Designing an antibody Fv against a DUF6894 domain-containing protein

The target was a DUF6894 domain-containing protein from Sphingomonadales: MADTYPPRSYYFHVRNGQGLIRDEEGQMVSPDKSIRQIAIEGARSVMAADVLEGFLDLSGQIEVDDDRHATILTVRFDEAIVMK

The starting Fv, numbered sequentially along each chain: VH: EVKLHQSGAELVNPGASVKISCKAPGYTLTSVYLEWVKQRPGHGLEWIGEILPETGYTNYNEKFKDKATFTADTSSNTAYMQLSSLTSDDSAVYYCAKDDPDYWGQGTTVTVSS VL: DIELTQSPSSMYASLGERVTITCKASQDIGNALNWFQQKPGKSPKTLIYHASNLADGVPSRFSGSGSGQDYSLIISSLEFEDMGIYYCLQHHSSPLTFGGGTKLELK

Structure prediction before any mutation:
């Protein structure tokens, strides 16, 4: 039987050509959830919104901070998709 | 209960390196920090640093940043700490622990021969 | 670095006594404080996490309290098996730091 931990807060900031868009609210993430997958899905969501506006900027990234304010992961937009 | 299993005791020569493993069988380490801790008689408990295996993030206590190196193999659910340039001051029991910390390994005794 | 000051550094107590061990932080640590018990020759065992939460498998005679800078570990009725060294740890800020320990001995 696995022990249950309280969720921790992580902050998924968006960096693009316009600068840094901060995630002020944060997101609670359970220990059994993948931080990387959440960041990938966030990157895909941003890119999908951009495509609807007629552009795609693969130079952006998600910068993830933990609740001690350290950047613990960066996911580039070009890492979040497969180009075919 | 979650259990962490560390590699066995090491008797090593000064100047050598040692690599201690820490494995969490039966559980996947996703968004969970692994902490490394040193204990010597008369010195209490000292935090060496931490690794977040999913992302490869490491954070070292400045006191140990030239002594310890953390790695992880997520496919085998195993974390490692390498201690380099061993001296008698490195003779200690070393623990891995899960999260901040919540569960502890059984400890690994490193003895540096004189 | 955040200093944790444990008091007392050692103590003697009788079976059935209420025991209180304190841990004072050099700054507000927002309840990011854990308590551990270490028996001779064994690894530490987590008793309390996040100031007041009892870890799985820990007897209910153990409890934690406090906030801000001041935290306490309480054993409501001391048992023979409670002999050992008790440590606090803060995980609010890097580097993580431990208190100096409290050695609890039975009379």
């Amino acid at each position: 039987m696995a022990d249950t931990y309280p969720p921790r807060s992580y902050y998924f900031h968006v960096r693009n050509g316009q600068g840094l868009i901060r995630d002020e609210e944060g997101q609670m993430v359970s220990p059994d959830k993948s931080i990387r997958q959440i960041a990938i899905e966030g990157a895909r969501s941003v890119m999908a919104a951009d495509v609807l506006e007629g552009f795609l900027d693969l130079s952006g990234q998600i910068e993830v901070d933990d609740d001690r304010h350290a950047t613990i992961l960066t996911v580039r937009f070009d890492e979040a998709i497969v180009m075919k | 209960e979650v259990k962490l299993h560390q590699s066995g005791a090491e008797l090593v020569n000064p100047g050598a390196s040692v690599k201690i493993s820490c494995k969490a069988p039966g559980y996947t380490l996703t968004s969970v920090y692994l902490e490394w801790v040193k204990q010597r008689p008369g010195h209490g408990l000292e935090w060496i640093g931490e690794i977040l295996p999913e992302t490869g993030y490491t954070n070292y206590n400045e006191k140990f940043k030239d002594k310890a190196t953390f790695t992880a193999d997520t496919s085998s659910n195993t974390a490692y700490m390498q201690l380099s340039s061993l001296t008698s001051d490195d003779s200690a029991v070393y623990y891995c622990a899960k999260d901040d910390p919540d569960y502890w390994g059984q400890g690994t005794t490193v003895t540096v021969s004189s | 670095d955040i200093e944790l000051t444990q008091s007392p550094s050692s103590m003697y107590a009788s079976l059935g006594e209420r025991v209180t061990i304190t841990c004072k932080a050099s700054q507000d640590i927002g309840n990011a404080l854990n308590w551990f018990q270490q028996k001779p020759g064994k690894s530490p065992k987590t008793l309390i996490y996040h100031a007041s939460n009892l870890a799985d498998g820990v007897p209910s005679r153990f409890s934690g309290s406090g906030s801000g800078q001041d935290y306490s570990l309480i054993i409501s009725s001391l048992e023979f098996e409670d002999m050992g060294i008790y440590y606090c740890l803060q995980h609010h800020s890097s580097p993580l730091t431990f208190g100096g320990g409290t050695k609890l001995e039975l009379k």

Every structure and every effect on binding described here was predicted by computation, not measured.

The first variant carried heavy-chain E54K. Glu54, in CDR-H2, lay against target Ser34 and Ile35, hydrogen-bonding to Ser34 and to the backbone of Ile35 and Arg36. In the predictions, this binder fell far short of the starting design. No reliable pose emerged. A carboxylate can accept hydrogen bonds from the backbone at the start of this target helix, whereas lysine cannot and probably brought an unwelcome positive charge.

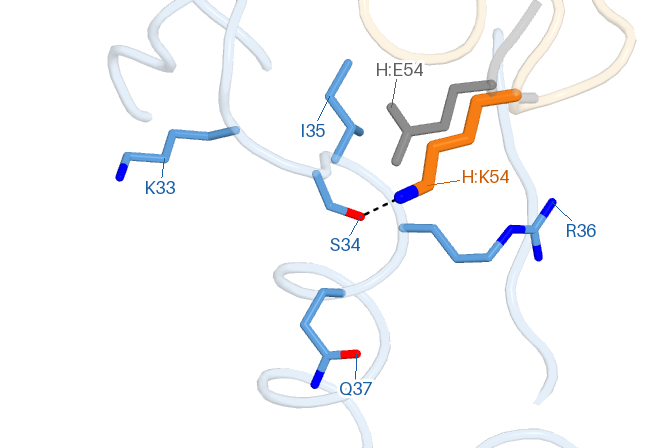
Heavy-chain E54K beside target Ser34, Ile35 and Arg36, with the old side chain gray, the new one orange and target residues blue. Dashes in these pictures mark polar contacts in a single prediction; the discussion ignores those that don't recur across predictions.

Heavy-chain Y33D replaced a CDR-H1 tyrosine that rested on target Arg8 and hydrogen-bonded to Asp66. The verdict was greatly reduced predicted binding, with no dependable placement on the target. Aspartate was probably too short to make those contacts, and its charge may have repelled target Asp66.

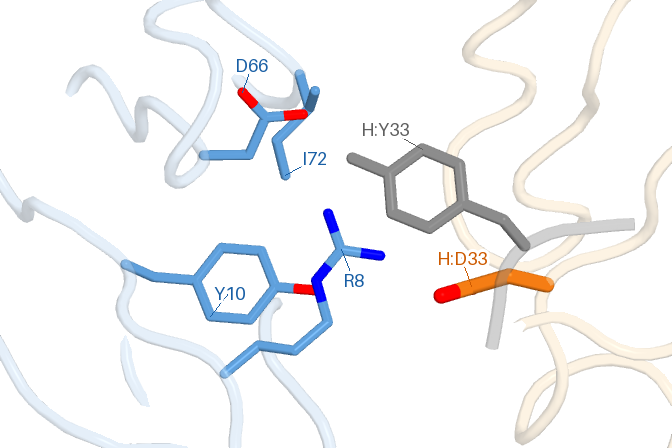
Heavy-chain Y33D, overlaid on the earlier pose, with target Arg8 and Asp66.

Heavy-chain E50P and T55D came together. Glu50 had formed a salt bridge with target Arg68, while Thr55 touched Ile72 and Leu73 and hydrogen-bonded to the Ile72 backbone. The model suggested that the pair severely hindered recognition, and the pose became uncertain. Proline cannot form a salt bridge and aspartate suits a hydrophobic patch poorly, so either could have been responsible.

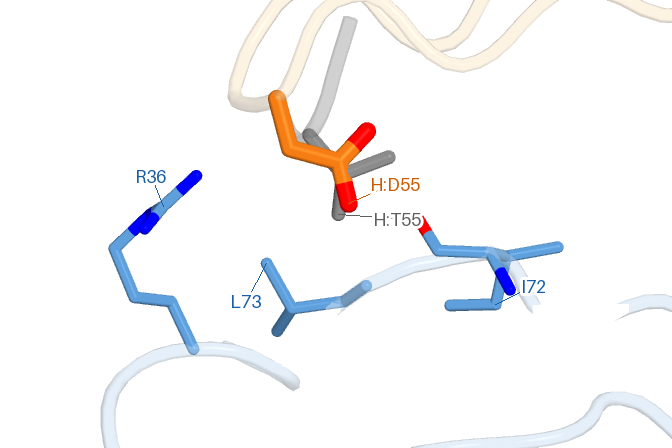
Heavy-chain T55D, overlaid on the earlier pose, with target Arg36, Ile72 and Leu73.

The next variant combined heavy-chain S31G and D99F. Ser31 had hydrogen-bonded to the backbone of target Ser30, Pro31 and Lys33 and touched Ile35; Asp99 had rested on target Tyr5. The computed verdict was detrimental. Gly31 only grazed target Tyr10 and Pro31, and Phe99 found no lasting contact, although heavy-chain Val32 reached target Tyr5. Glycine probably left its site underfilled, but the replacements were not tested separately.

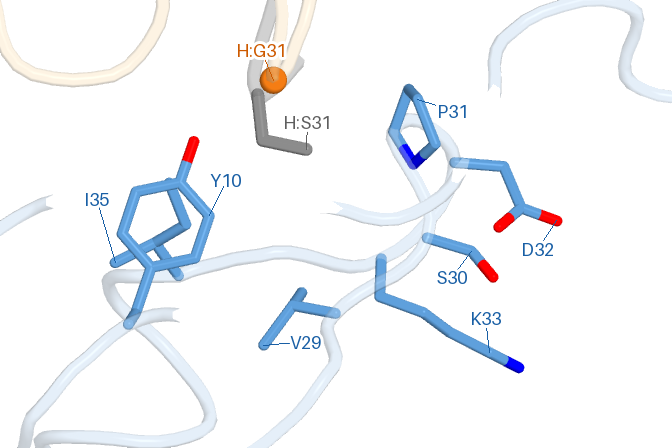
Heavy-chain S31G with target Tyr10, Ser30, Pro31, Lys33 and Ile35.

Heavy-chain V32P altered a valine that just brushed target Pro31, and the accompanying T55F altered the threonine beside target Ile72 and Leu73. According to the structural model, binding decreased sharply. The complex could not be placed with confidence. Proline may have distorted CDR-H1, or phenylalanine may have crowded CDR-H2.

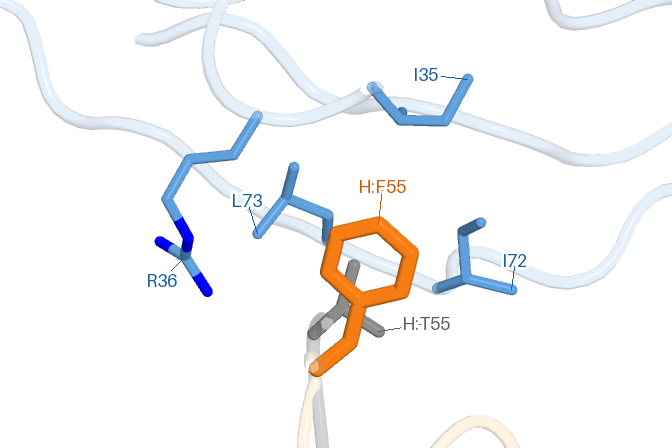
Heavy-chain T55F with target Ile35, Arg36, Ile72 and Leu73.

Heavy-chain Y57S and Y103L exchanged two tyrosines. Tyr57 had covered target Ala70 and Ile72, and Tyr103 had hydrogen-bonded to target Asp3. Predicted affinity ended up far lower, without a trustworthy pose. Serine offers little surface for packing and leucine has no hydroxyl, so both losses plausibly mattered.

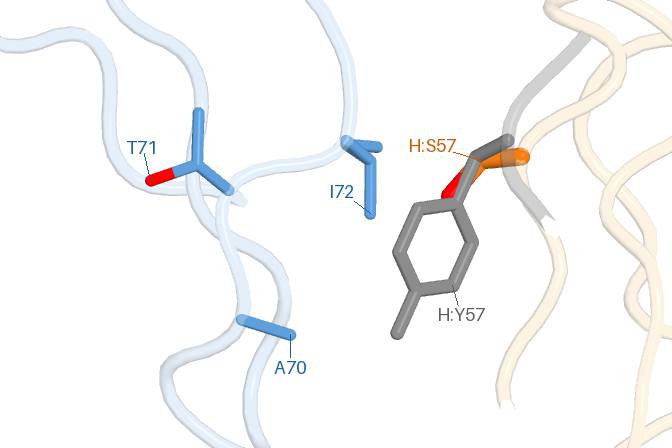
Heavy-chain Y57S with target Ala70, Thr71 and Ile72.

Heavy-chain L52F was paired with D102F. Leu52 had touched only target Ile72, and Asp102 had lain against target Tyr5. This binder was predicted to outperform the starting design, and both replacements were carried forward. Phe52 spanned target Tyr10, Ile35 and Ile72, while Phe102 made no persistent contact. Nearby, heavy-chain Thr30 gained packing as Ser31 and Tyr33 lost some. Fuller coverage of a hydrophobic patch by Phe52 was the likeliest explanation, though it was never tried alone.

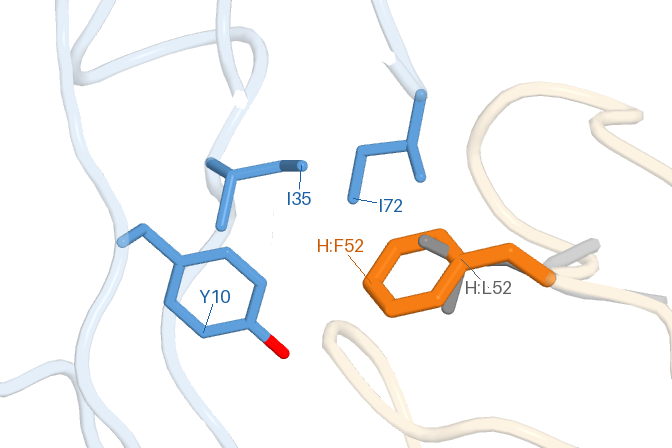
Heavy-chain L52F with target Tyr10, Ile35 and Ile72.

On that background came heavy-chain T30K and D100T. Thr30 had a backbone hydrogen bond with target Pro31 and touched Asp32, Lys33 and Ser34; Asp100 had a salt bridge with target Arg8. The verdict was improved predicted binding over the best design so far, and both were kept. Lys30 lay along target Asp32 and Lys33. Thr100 hydrogen-bonded to target Tyr5 and packed against Tyr5 and Arg8, and heavy-chain Asp99 and Phe102 also met Tyr5, although Val2 and Lys98 left it. This rearrangement may have outweighed the lost salt bridge, and lysine may have suited the acidic target Asp32.

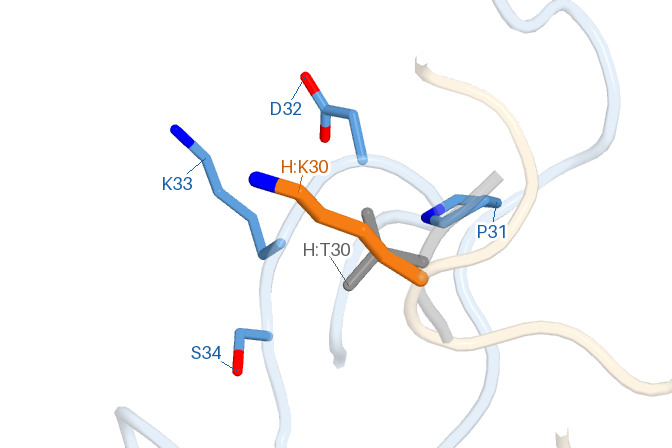
Heavy-chain T30K with target Pro31, Asp32, Lys33 and Ser34.

Heavy-chain T55R was tried with light-chain Y49F. Thr55 now touched target Ile35 and Leu73 while still bonding to the Ile72 backbone, and Tyr49, a framework residue, rested on target Tyr5 and Pro6. The model suggested that recognition was badly impaired, and it offered no convincing pose. A long, charged arginine probably fitted the threonine's site poorly, though the missing tyrosine hydroxyl could also have contributed.

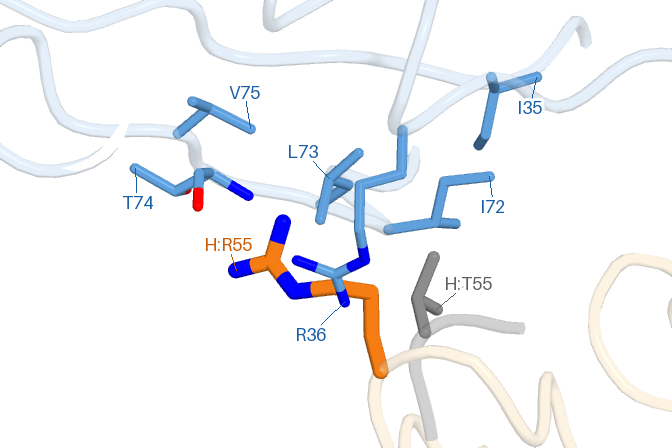
Heavy-chain T55R, overlaid on the earlier pose, with target Ile35, Arg36, Ile72 and Leu73.

Heavy-chain S31N and Y33F both lay in CDR-H1. Ser31 was hydrogen-bonding to the backbone of target Pro31, Lys33 and Ile35, while Tyr33 touched target Arg8 and bonded to Asp66. The computed verdict was strongly detrimental. Asn31 touched target Pro31 but kept only the Lys33 bond, and Phe33 met target Arg8 and Asp66 without a hydrogen bond. Heavy-chain Glu54 also lost its bond to the target Ile35 backbone. Asparagine may have been too bulky, and phenylalanine lacked the hydroxyl that suited Asp66.

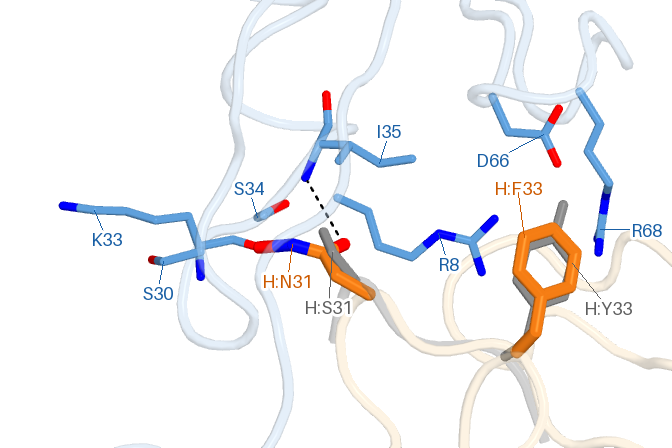
Heavy-chain S31N and Y33F with target Arg8, Lys33, Ile35 and Asp66.

Heavy-chain S31A, made alone, removed the hydroxyl from that same serine against the target backbone. According to the structural model, binding increased, and this became the best design so far. Ala31 formed backbone-to-backbone hydrogen bonds with target Pro31 and Lys33 and nestled against Pro31 and Ile35. Heavy-chain Lys30, Glu54 and Tyr57 all gained packing. A methyl group apparently filled the space while letting the backbones pair, consistent with glycine being too small and asparagine too large.

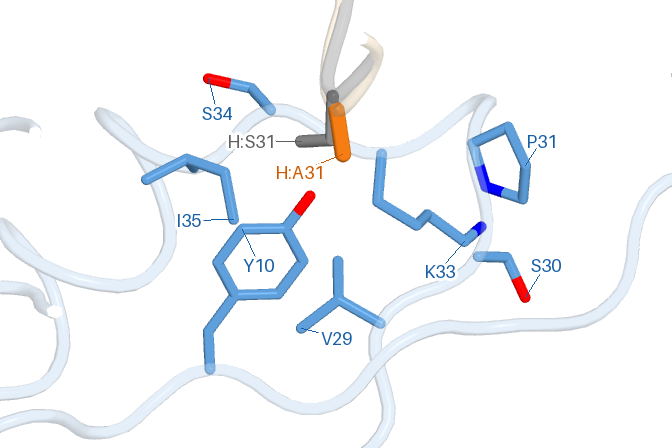
Heavy-chain S31A with target Pro31, Lys33 and Ile35.

Heavy-chain E54V and T100N changed the glutamate bonded to target Ser34, Ile35 and Arg36 and the threonine held against target Tyr5 and Arg8. Affinity was predicted to be much lower. The pose shifted: Val54 had no stable contact, Asn100 merely skimmed target Pro6 and Arg8, and heavy-chain Lys30 came away from the target. A new salt bridge from heavy-chain Glu35 to target Arg68 did not compensate. Valine's inability to bond to the helix backbone was a likely contributor.

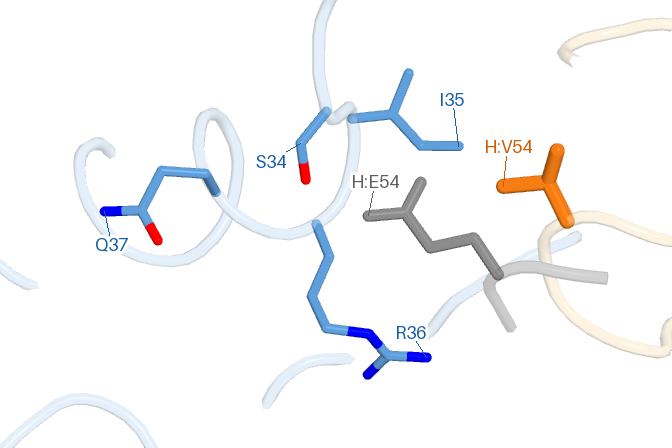
Heavy-chain E54V with target Ser34, Ile35, Arg36 and Gln37.

Heavy-chain T55F was then made by itself, replacing the threonine that bonded to the target Ile72 backbone and touched Leu73. The binder was predicted to perform far below the best design so far. Phe55 contacted target Ile35, Arg36, Ile72 and Leu73, but the hydrogen bond was gone, and heavy-chain Glu54 lost its packing on target Ser34 and its bond to the Ile35 backbone. The ring seemed to gain contact at the expense of well-placed polar interactions.

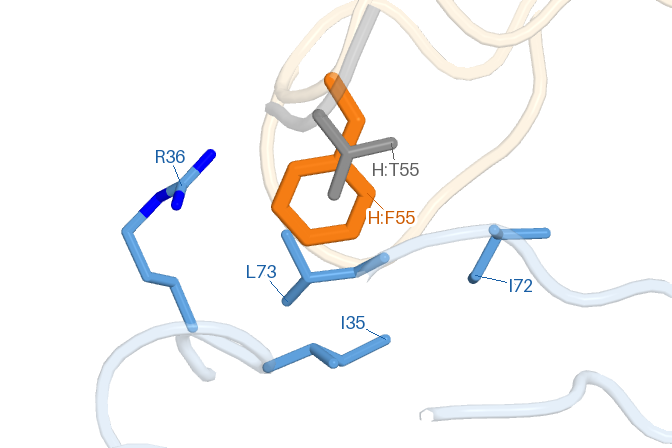
Heavy-chain T55F with target Ile35, Arg36, Ile72 and Leu73.

Light-chain H92K and S93D changed adjacent CDR-L3 residues, each only faintly in contact with target Arg68. The verdict was a steep drop in predicted binding, with no credible pose. Such marginal contacts did not explain a loss of this size.

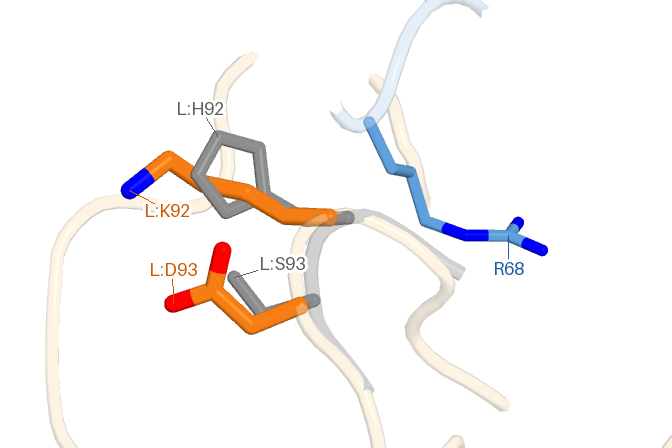
Light-chain H92K and S93D, overlaid on the earlier pose, with target Arg68.

Heavy-chain Y33R and E54F replaced the tyrosine between target Arg8 and Asp66 and the glutamate at the start of the target helix. The model suggested that recognition was greatly hindered, and it settled on no reliable pose. Arg33 may have been repelled by target Arg8, while Phe54, like lysine and valine before it, could not accept the backbone's hydrogen bonds.

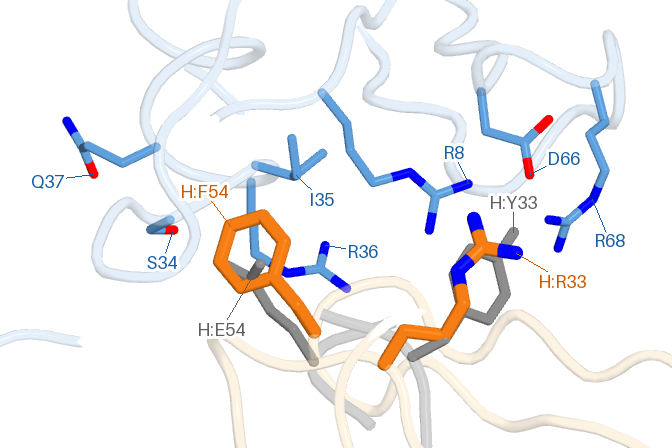
Heavy-chain Y33R and E54F, overlaid on the earlier pose, with target Arg8, Ser34, Ile35, Arg36 and Asp66.

Light-chain A32Y and H92K changed an alanine with no regular target contact and the histidine near target Arg68. The computed effect was inconsequential, and neither was kept. Tyr32 just reached target Asp67 and Lys92 only brushed Arg68, while heavy-chain Tyr33, Lys98 and Thr100 lost some contact. Both sites seemed peripheral. The tolerance of lysine here cast suspicion on light-chain S93D in the earlier pair, without isolating it.

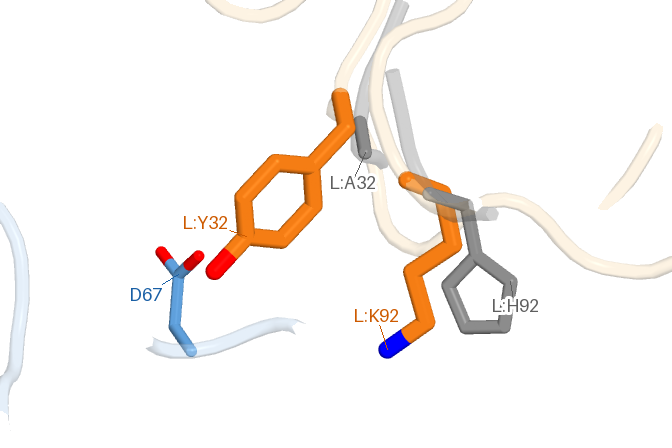
Light-chain A32Y and H92K with target Asp67.

Light-chain N34I, at an asparagine without a lasting target contact, was also combined with H92K. According to the structural model, binding was essentially unaffected, and the best design so far stayed in place. Ile34 remained out of contact and Lys92 again grazed target Arg68. Gains around target Tyr5 and Pro6 may have offset losses at Asp3, Tyr5 and Ala70.

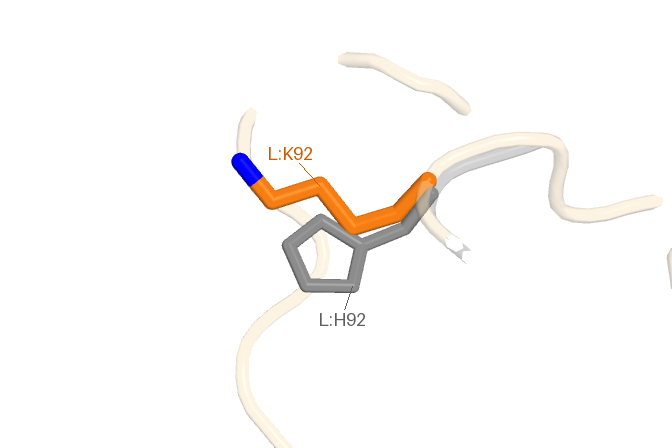
Light-chain H92K, with no target residue near enough to be drawn.

Heavy-chain Y57T replaced the ring lying over target Ala70 and Ile72. Predicted affinity came out lower. Thr57 still touched target Ile72 and added a hydrogen bond to its backbone, but it no longer reached Ala70, and heavy-chain Tyr33 lost its packing on target Arg8. The new bond apparently could not make up for the broad aromatic surface, in keeping with the result for the serine-containing variant.

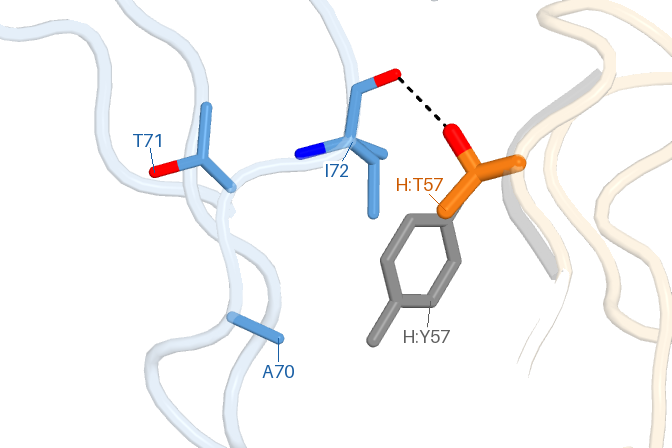
Heavy-chain Y57T with target Ala70, Thr71 and Ile72.

The best design overall carried heavy-chain T30K, S31A, L52F, D100T and D102F. It had a confidently modelled interface and was predicted to bind far better than the start: VH: EVKLHQSGAELVNPGASVKISCKAPGYTLKAVYLEWVKQRPGHGLEWIGEIFPETGYTNYNEKFKDKATFTADTSSNTAYMQLSSLTSDDSAVYYCAKDTPFYWGQGTTVTVSS VL: DIELTQSPSSMYASLGERVTITCKASQDIGNALNWFQQKPGKSPKTLIYHASNLADGVPSRFSGSGSGQDYSLIISSLEFEDMGIYYCLQHHSSPLTFGGGTKLELK

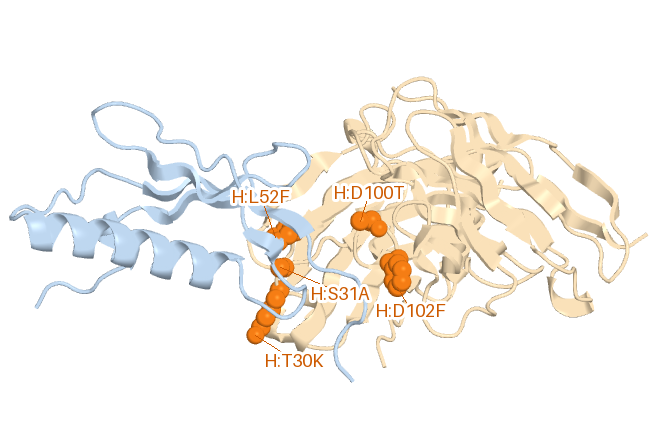
The whole final complex, with the target pale blue, the binder pale orange and side chains that differ from the start as orange spheres.

Against this target, the predictions favored a close fit to the exposed backbone from Pro31 to Arg36. That meant a small alanine at heavy-chain 31 and a hydrogen-bond-accepting glutamate at heavy-chain 54, with Lys30 alongside. On the target's hydrophobic surface, they favored heavy-chain Phe52 across Tyr10, Ile35 and Ile72 and heavy-chain Tyr57 over Ala70 and Ile72. Between those rings, heavy-chain 55 did best as a compact threonine bonded to the target Ile72 backbone.

The favored design also met target Arg8 and Asp66 with heavy-chain Tyr33, and target Arg68 with heavy-chain Glu50 and the backbone of light-chain His91. Heavy-chain Asp99, Thr100 and Phe102 and light-chain Tyr49 surrounded target Tyr5, while heavy-chain Lys98 and Asp99 formed salt bridges with target Asp3 and Arg8, respectively.

Predicted binding fell in every variant that replaced heavy-chain Tyr33 or Glu54, put bulk or charge at heavy-chain 55, or shrank heavy-chain Tyr57, and the replacements tried at the light-chain periphery brought no gain. The predictions favored adding packing only where it left the backbone hydrogen-bond network largely intact.